What makes a small helical protein a better partner for EngB?

The target is the bacterial protein EngB, a probable GTP-binding protein, and its sequence is: MQESSTTTTKTSIYARARRGQVCVTARWWNMRVDTVEFVMGAVGVDTAPDDGLPEIAFAGRSNVGKSSLINRLVQRKSLARTSSTPGKTQQLNYYLVNERLYLVDLPGYGFVHGGQDLRRSLGKLTDGYLQKRTQLRAVVQLIDARHGPSDLDLQLVETLRASPHPFLLVFTKIDKLTRGKLNQQMKRLEKQGQLADLDYLPFSSENGQGRSDLWQWITETTSDRTTGDRTTIDRSIGDAGESAQPTGEIQHQ
The binder is an 87-residue minibinder, and its starting sequence is: MTYKEVVEMVFEQNREELLEKFREAGTDEKALRHVKTGFHEKLGEEVWQELERQGMPEEEIAALMEDILDMLQMEIDDLEEEYLAAQ

Backbone model:
């Protein structure tokens, strides 16, 4: 029983993809972002979009590269940067992808210019979102690979472990480490038990490593609410037959 | 001063205090991580205040803050590595 989603500690996206234990939907498309737009900044859960679409939340320290990752994920240069300036964000920023999926950019934690009252307010916003938002399907927590998790990163991990939502650790900025140093860092974190039973993957906004794996994970977590006929995302193409097969049908256009 | 020079100045002004906190933590990884997290936040605010004192608009400071925090984290980690190598 090897890695095939069989062990409780086996589930890194890399390990899953590498071993061929595969969600069928991931095999036959590259995620194409046909449309993406900033929809709004919500100041509370009750002001967030009310259209029922699934949400994937992105969390991380203020300097972890969250804006760059979102921009790379949706293949835009500065969509997220306009709304996610560190030290100033007091809202949940909603980005609608392909008119079907929200990427929700949570306020960065850690450094907050504005004092303890603002820090507390941002914590309440984030906690309220994680506890109350029924459209939330999963959380992507970013950790800077060069530094490893901070105290605040580890606190959020514990909060997410107690939450019913699946979450994925994404190690950012791997392009700033040699392969040897990255391997050494990951080995250290595994030895310390900080990655025990957690899914994780490496990511570089600079060169795009990890983008396909992250979209595969997002697709899998947003499809759990529907039948296996298709994910919310995978079928921007209309497969009239609910195809268990790839879209490749030339359909009567 | 450029914002990068301000980062360097603020870090250098606090370097000895950070080393003292590292010595208090010894080699305990959790204690060292706690020190680094606290100093990262402290120095980020000091850089902000210095840029503001020099007249930089708040929106411009905010736009630079991700890079500033990244540079501070690298300086803090480099100092920790230096400290641990001497233990």
């Amino acid at each position: 029983m090897q890695e095939s989603s069989t062990t409780t500690t086996k589930t890194s996206i890399y390990a899953r993809a590498r071993r061929g234990q595969v969600c069928v939907t991931a095999r036959w498309w590259n995620m194409r972002v046909d449309t993406v737009e900033f929809v709004m900044g919500a100041v509370g859960v009750d002001t967030a979009p009310d259209d029922g679409l699934p949400e994937i939340a992105f969390a991380g320290r203020s300097n972890v590269g969250k804006s760059s990752l979102i921009n790379r994920l949706v293949q835009r240069k500065s969509l997220a940067r306009t709304s996610s300036t560190p030290g100033k964000t007091q809202q949940l920023n909603y980005y609608l992808v392909n008119e079907r999926l929200y990427l929700v950019d949570l306020p960065g934690y850690g450094f907050v210019h504005g004092g303890q009252d603002l820090r507390r307010s941002l914590g309440k916003l984030t906690d309220g979102y994680l506890q109350k938002r029924t459209q939330l399907r999963a959380v992507v927590q970013l950790i800077d690979a060069r530094h490893g998790p901070s105290d605040l990163d580890l606190q959020l991990v514990e909060t997410l472990r107690a939450s019913p939502h699946p979450f994925l650790l994404v190690f950012t900025k791997i392009d700033k480490l040699t392969r040897g140093k990255l391997n050494q860092q990951m080995k250290r974190l595994e030895k310390q038990g900080q990655l025990a039973d957690l899914d994780y993957l490496p990511f570089s906004s600079e060169n795009g490593q990890g983008r396909s794996d992250l979209w595969q994970w997002i697709t899998e977590t947003t499809s759990d609410r529907t039948t296996g006929d298709r994910t919310t995302i995978d079928r921007s193409i209309g497969d009239a037959g609910e195809s268990a097969q790839p879209t490749g049908e030339i359909q009567h256009q | 001063m450029t914002y990068k020079e301000v980062v360097e100045m603020v870090f250098e002004q606090n370097r000895e205090e950070l080393l003292e906190k590292f010595r208090e933590a010894g080699t305990d990884e959790k204690a060292l991580r706690h020190v680094k997290t606290g100093f990262h936040e402290k120095l980020g605010e000091e850089v902000w205040q210095e840029l503001e004192r020099q007249g930089m608009p708040e929106e411009e400071i905010a736009a630079l803050m991700e890079d500033i925090l990244d540079m501070l984290q690298m300086e803090i980690d480099d100092l920790e590595e230096e400290y641990l190598a001497a233990q």

The binder lays two helices, its second and third, across the target. The site is rich in positive charge: the target's Arg61, Lys88, Arg119, Arg146, Lys173 and Arg188 all lie within reach. Between them sits a less polar patch around the target's Pro86, Phe111 and His113. Structures and outcomes alike are computed, not measured: each binding call below rests on a predicted interface. The baseline is the best design so far, and each variant is compared with it.

What does E29D+W48V+E58Y do to the binder's affinity for the target? In the baseline, Glu29 pairs with the target's Arg188 and Gln192, Trp48 lies against Phe111 and His113, and Glu58 forms a salt bridge with Lys88.

Affinity is predicted to fall sharply, so the baseline stays. Asp29 loses Arg188, Tyr58 swaps Lys88 for His113, and Val48 still touches Phe111 and His113 but without the hydrogen bond to His113. Two lost charge pairs and a smaller side chain at 48 probably all matter; the variant cannot separate them.

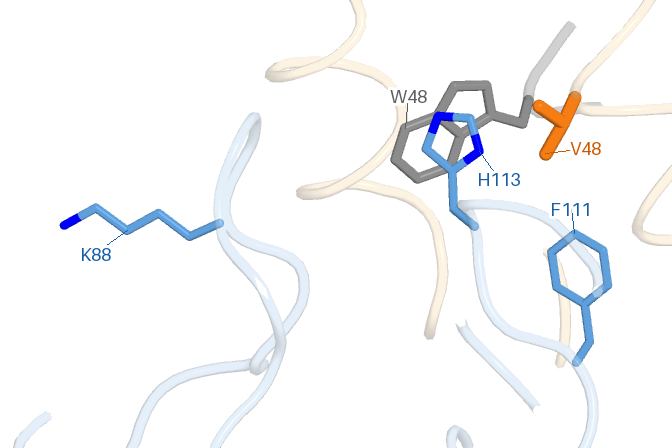
W48V with the target's Lys88, Phe111 and His113 in blue, the old side chain in gray and the new one in orange. Each close-up shows one of several predicted models, with close polar atoms joined by dashes; the text follows the consensus of the predictions, so the two can differ.

Does Q73N+M74Y, on the third helix, improve binding? Gln73 hydrogen-bonds to the target's Arg61 and rests on His147, while Met74 makes only slight contact with Arg146 and His147.

No, it is predicted to be roughly neutral, and the baseline stays. Asn73 hydrogen-bonds to His147 instead, and Tyr74 reaches Asp144 and Arg146. The binder's Asp70 loses Arg146 as Asp78 gains it, so gains and losses may simply cancel.

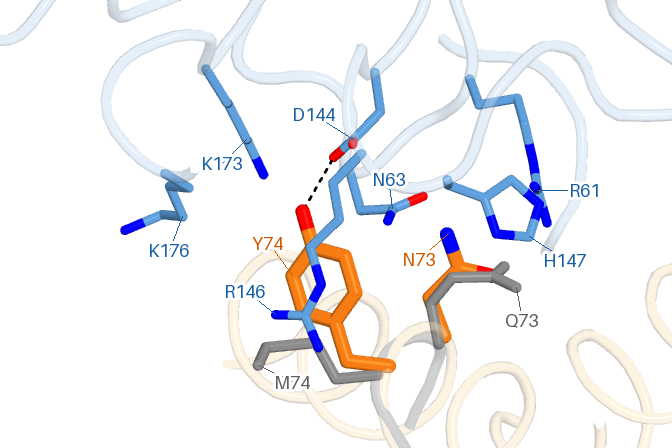
Q73N and M74Y beside the target's Arg61, Asn63, Asp144, Arg146, His147, Lys173 and Lys176.

I'm tempted to drop H40M+L69N from the panel. Would that mean missing a better binder? His40 hydrogen-bonds to the target's Arg61, and Leu69 sits against Asn63 and Phe111.

No, drop it; binding is predicted to decline steeply. Met40 makes little contact, and Asn69 keeps Asn63 but loses Phe111. A polar side chain is probably a poor match for that aromatic ring, though the loss at 40 may contribute. The baseline is unchanged.

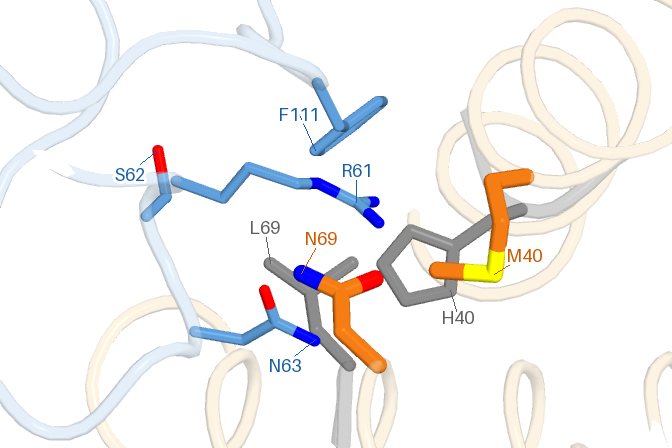
L69N and H40M near the target's Arg61, Ser62, Asn63 and Phe111.

How does E66L+D70E affect affinity? Glu66 touches the target's Asn63 and hydrogen-bonds to the backbone of Gly65. Asp70 forms salt bridges with Arg146 and Lys173, though it also lies near the like-charged Asp144.

Affinity is predicted to drop severely, and the baseline holds. The model no longer places the binder reliably, so there are no new contacts to read, and nothing shows which mutation does the damage.

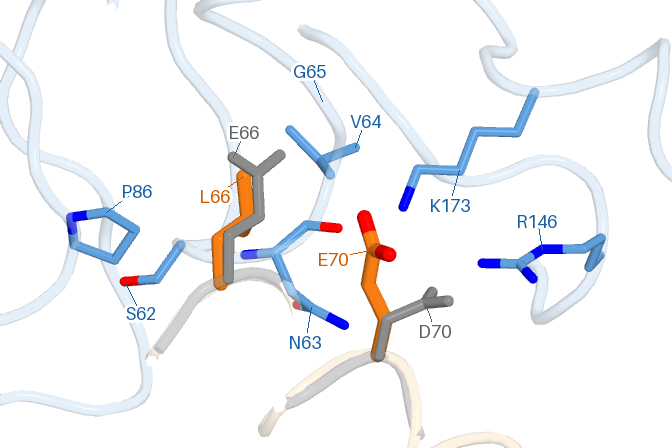
E66L and D70E laid onto the earlier design's pose, with the target's Ser62, Asn63, Val64, Gly65, Pro86, Arg146 and Lys173.

Does T37D improve binding? Thr37, on the second helix, only rests against the target's Leu152.

Yes, the prediction favors it, and T37D joins the baseline. Asp37 forms a salt bridge with Arg61, touches Ser150 and hydrogen-bonds to the backbone of Asp151. Its negative charge likely suits Arg61 well enough to outweigh the nearby like charge of Asp151.

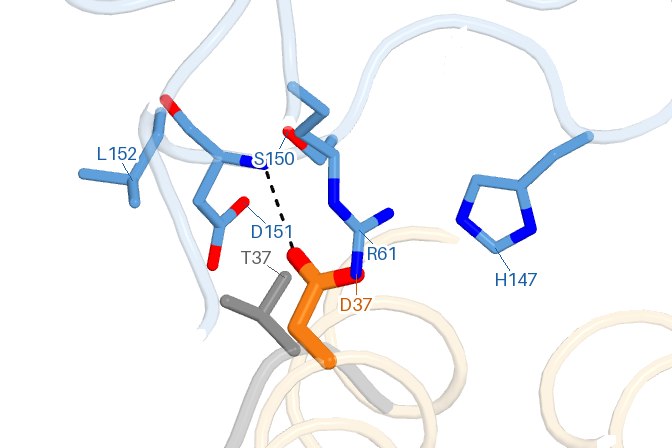
T37D with the target's Arg61, His147, Ser150, Asp151 and Leu152.

I'm tempted to drop Q73K. Would that mean missing a better binder? In the new baseline, Gln73 hydrogen-bonds to the target's His147 and rests on it.

No, drop it; predicted binding is far weaker, and the baseline stays. Lys73 still lies against His147 but loses the hydrogen bond. Adding positive charge to a neighborhood that already holds the target's Arg61 and Arg146 is probably unfavorable.

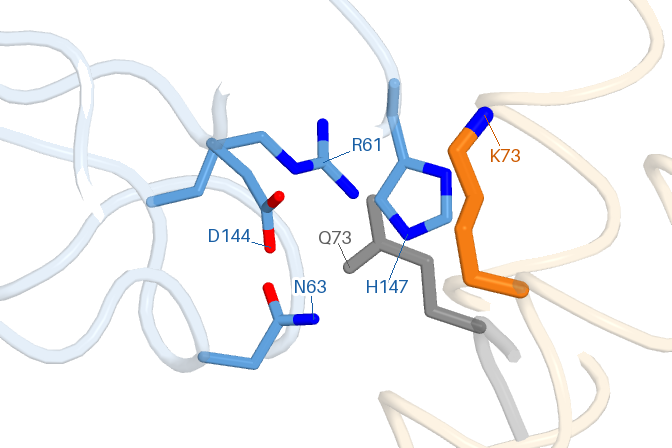
Q73K with the target's Arg61, Asn63, Asp144 and His147.

What happens to affinity with H40L+M65D? His40 hydrogen-bonds to the target's Arg61, and Met65 nestles against Pro86 and Phe111.

Affinity is predicted to decrease, so neither mutation is kept. Leu40 makes little contact. Asp65 hydrogen-bonds to Ser84 and His113 but gives up Pro86 and Phe111. Trading a greasy side chain for a charged one on this patch may explain part of the loss.

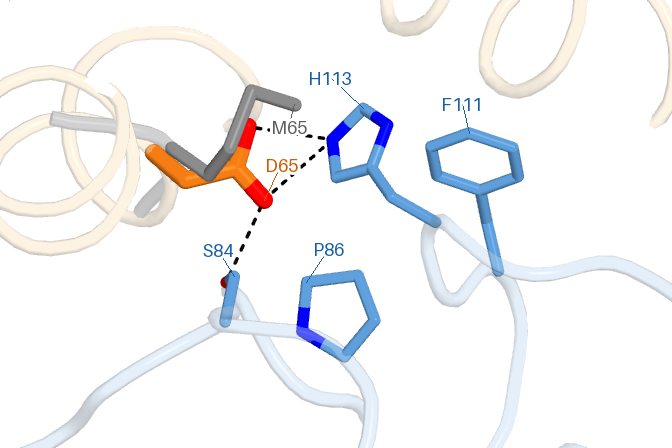
M65D with the target's Ser84, Pro86, Phe111 and His113.

Does E58D improve binding? Glu58 forms a salt bridge with the target's Lys88.

No, it is predicted to be about neutral, and the baseline keeps Glu58. The shorter Asp58 loses Lys88 and makes only slight contact with Pro86. Elsewhere, the binder's Arg33 gains Leu154 and Ala62 gains Pro86, which may compensate.

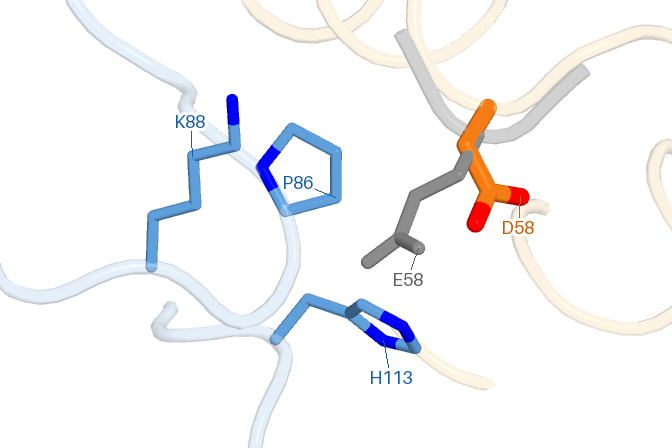
E58D with the target's Pro86, Lys88 and His113.

I'm tempted to drop W48K. Would that mean missing a better binder? Trp48 rests on the target's Thr85 and His113 and hydrogen-bonds to His113.

No, drop it; binding is predicted to collapse, and the baseline stays. The model finds no dependable placement for this variant. Lysine has no aromatic face to offer the patch, a likely reason that also fits the earlier loss with valine here.

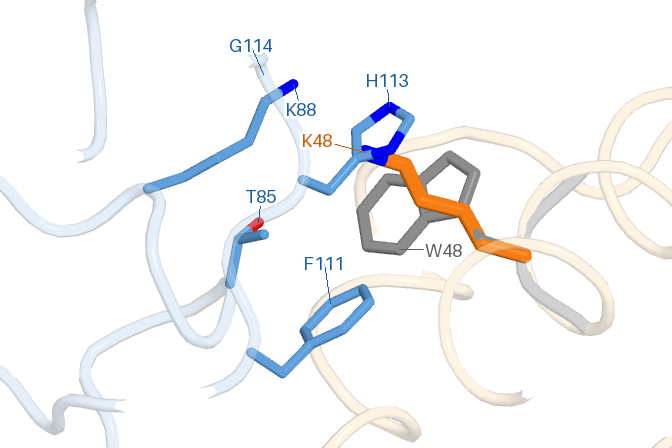
W48K laid onto the earlier design's pose, with the target's Thr85, Lys88, Phe111, His113 and Gly114.

What does E66Y+L69Q do to affinity? Glu66 touches the target's Asn63, while Leu69 covers Asn63, Pro86 and Phe111.

Affinity is predicted to fall sharply, and the baseline is unchanged. Tyr66 actually gains contacts, with Ser62, Thr82 and Ser83, but Gln69 keeps only Phe111. The polar side chain at 69 is a plausible culprit, though the two mutations are not separated.

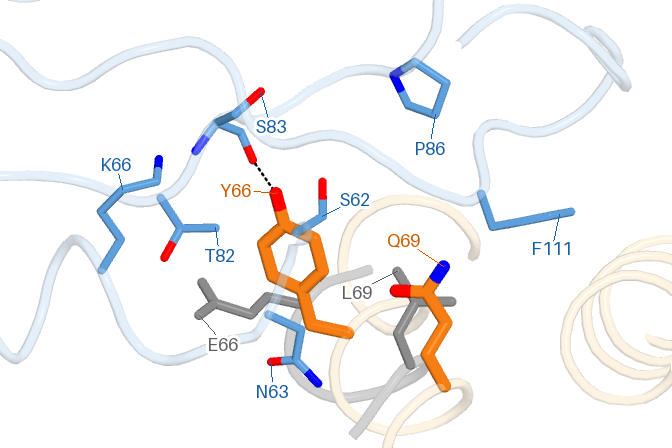
E66Y and L69Q with the target's Ser62, Asn63, Lys66, Thr82, Ser83, Pro86 and Phe111.

Does D37H improve binding? Asp37 now holds the target's Arg61, Ser150 and the backbone of Asp151.

No, it is predicted to make binding far worse, so Asp37 stays. His37 only rests on Leu152, and the binder's Glu29 also loses Arg188 and Gln192. Histidine lacks the negative charge that pairs with Arg61, which probably accounts for some of the drop.

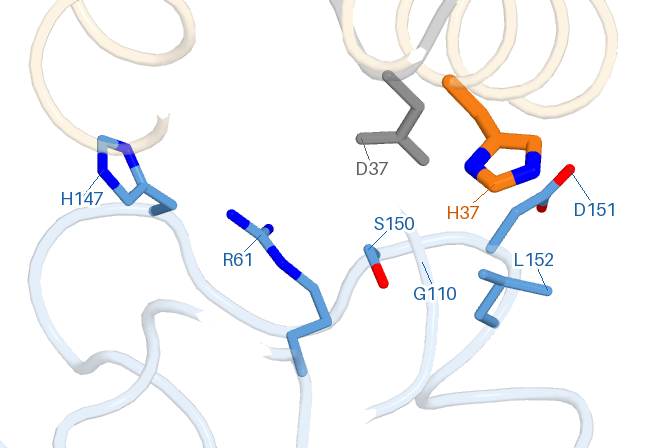
D37H with the target's Arg61, Gly110, His147, Ser150, Asp151 and Leu152.

I'm tempted to drop D37F+E58Q. Would that mean missing a better binder? Asp37 has the contacts just described, and Glu58 pairs with the target's Lys88.

No, drop it; predicted binding is much weaker, and the baseline stays. Phe37 lies on Gly110 and Leu152, and Gln58 finds no lasting partner. An uncharged ring cannot replace Asp37's salt bridge, a likely factor, but E58Q may add to the loss.

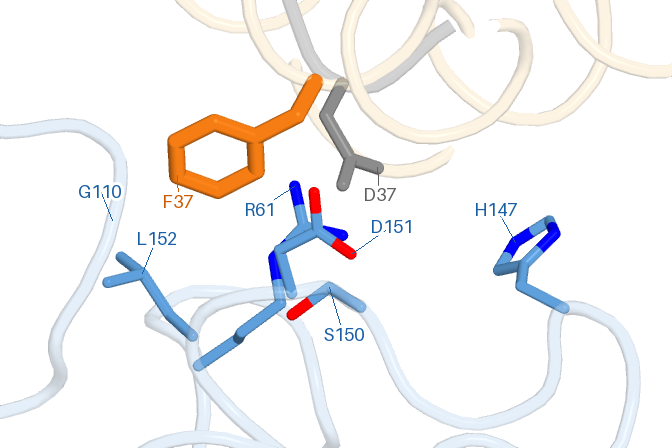
D37F with the target's Arg61, Gly110, His147, Ser150, Asp151 and Leu152.

How does E41P+E66R+L69M change affinity? Glu41 forms a salt bridge with the target's Arg119 and touches Gly110 and Phe111. Glu66 touches Asn63, and Leu69 covers Asn63, Pro86 and Phe111.

Affinity is predicted to plunge, and the baseline stands. The binder has no trustworthy placement, so its contacts explain little. Losing two negative charges at a positive site may hurt, but no single mutation can be blamed.

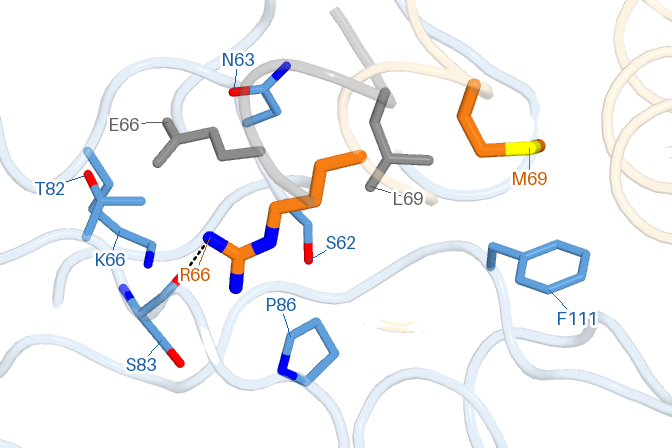
E66R and L69M with the target's Ser62, Asn63, Lys66, Thr82, Ser83, Pro86 and Phe111.

Does E45R+A63V+Q73R improve binding? Glu45 hydrogen-bonds to the target's His113, Ala63 has no steady contact, and Gln73 hydrogen-bonds to His147.

No, it is predicted to be far worse, and the baseline stays. Arg45 loses His113, Val63 adds nothing, and Arg73 ends up close to Arg61. That clash of like charges is a probable contributor, in line with Q73K.

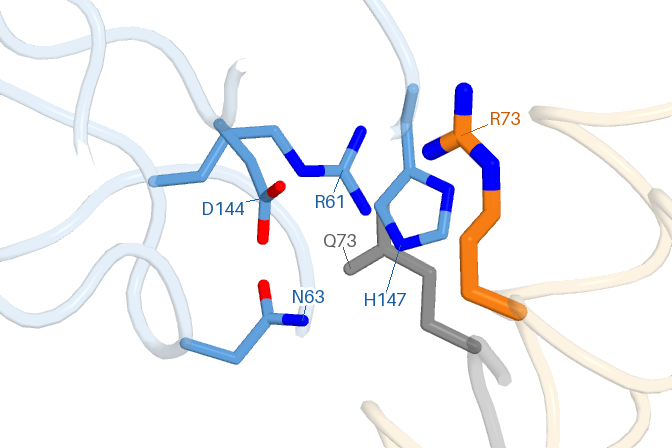
Q73R with the target's Arg61, Asn63, Asp144 and His147.

I'm tempted to drop E58V+L69E. Would that mean missing a better binder? Glu58 pairs with the target's Lys88, and Leu69 covers Asn63, Pro86 and Phe111.

No, drop it; binding is predicted to decline greatly, and the baseline stays. Val58 has no steady contact. Glu69 gains a hydrogen bond to Ser62 but loses Pro86. A charged side chain probably fits this less polar spot badly, although E58V could share the blame.

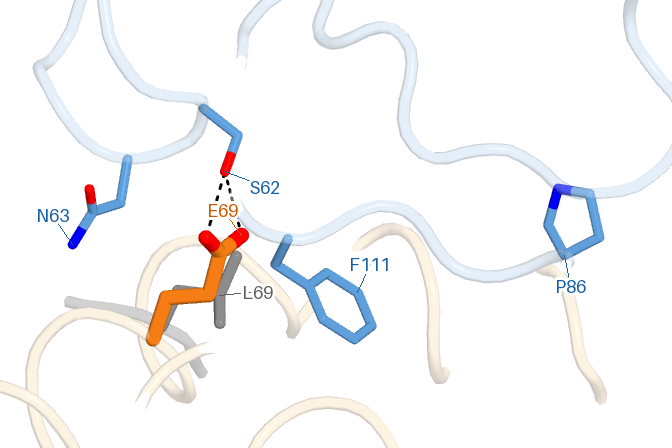
L69E with the target's Ser62, Asn63, Pro86 and Phe111.

What does A62G+D77S do to affinity? Ala62 rests on the target's Thr85, and Asp77 hydrogen-bonds to His147. Both are on the third helix.

Affinity is predicted to increase, and both mutations join the baseline. Yet Gly62 and Ser77 make only slight contact, with Pro86 and His147. The contacts do not explain the gain, nor which mutation brings it.

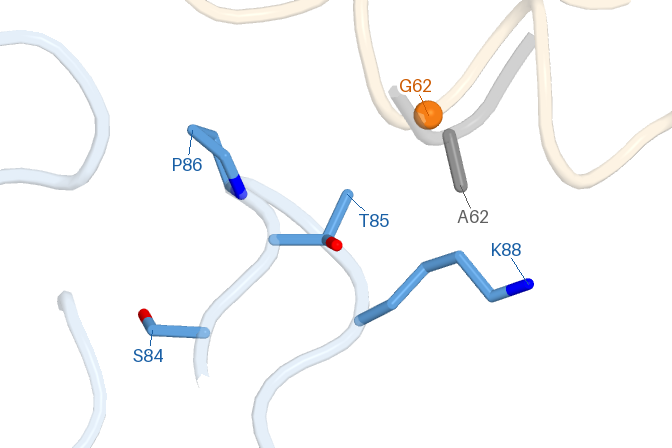
A62G with the target's Ser84, Thr85, Pro86 and Lys88.

Does E29S+E41Q+E66T improve binding? Glu29 pairs with the target's Arg188 and Gln192, Glu41 with Arg119, and Glu66 touches Asn63 and hydrogen-bonds to the backbone of Gly65.

No, it is predicted to make binding worse, and the baseline stays. Ser29 has no steady contact, Gln41 turns to Phe111 and the backbone of Val112, and Thr66 keeps only Asn63. Losing two salt bridges to arginines is the likeliest reason.

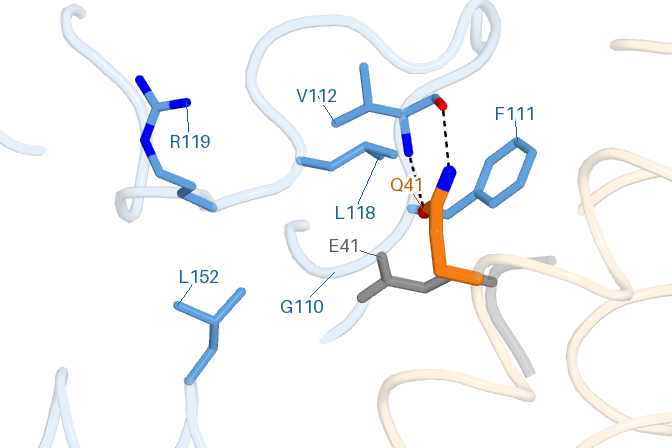
E41Q with the target's Gly110, Phe111, Val112, Leu118, Arg119 and Leu152.

I'm tempted to drop D70S+Q73G+M74D. Would that mean missing a better binder? Asp70 pairs with the target's Arg146 and Lys173 but lies near Asp144. Gln73 hydrogen-bonds to Asn63, and Met74 rests on Arg146.

Yes, keep it; it is predicted to bind better, and all three mutations join the baseline. Ser70 keeps a hydrogen bond to Lys173, Gly73 does little, and Asp74 forms salt bridges with Arg146 and Lys176 and hydrogen-bonds to His147. New negative charge facing two positive residues is a plausible reason, even though Asp37 loses its salt bridge with Arg61.

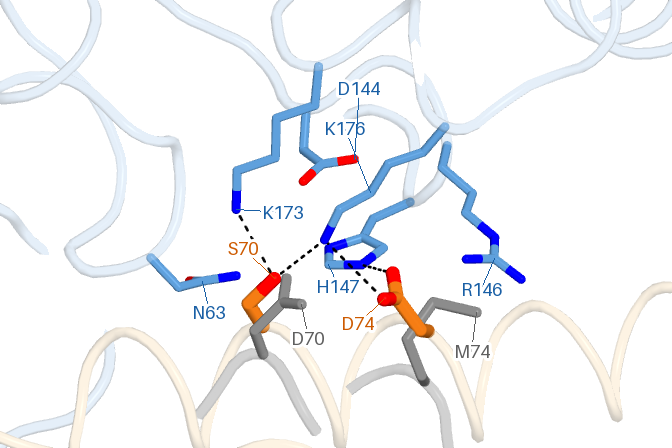
D70S and M74D with the target's Asn63, Asp144, Arg146, His147, Lys173 and Lys176.

That last variant is the overall best, carrying T37D, A62G, D77S, D70S, Q73G and M74D, and it is predicted to bind far better than the start. Its sequence is: MTYKEVVEMVFEQNREELLEKFREAGTDEKALRHVKDGFHEKLGEEVWQELERQGMPEEEIGALMEDILSMLGDEISDLEEEYLAAQ

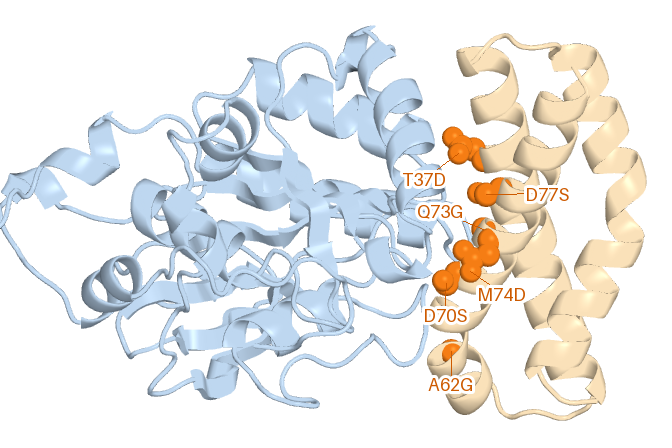
The whole final complex, with the target in pale blue, the binder in pale orange and the changed side chains as orange spheres.

What does this target want from a binder? The predictions favor negative side chains facing its arginines and lysines: Asp37 on the second helix, supported by single mutations in both directions, and probably Glu29, Glu41 and Asp74, which were tested only in groups. They favor an aromatic Trp48 over the target's Thr85 and His113, and lysine there is clearly poor. Leu69, against Asn63 and Phe111, looks best left greasy: every replacement sits in a losing group, though none was tried alone. Met65, His40 and Glu66 also look worth keeping, with the same doubt. At 73, avoid positive charge; asparagine and glycine are tolerated in company. The salt bridge from Glu58 to Lys88 seems dispensable, since E58D costs little. More contacts do not guarantee better predicted binding: E66Y gains several within a losing variant, while A62G+D77S loses some and still comes out ahead.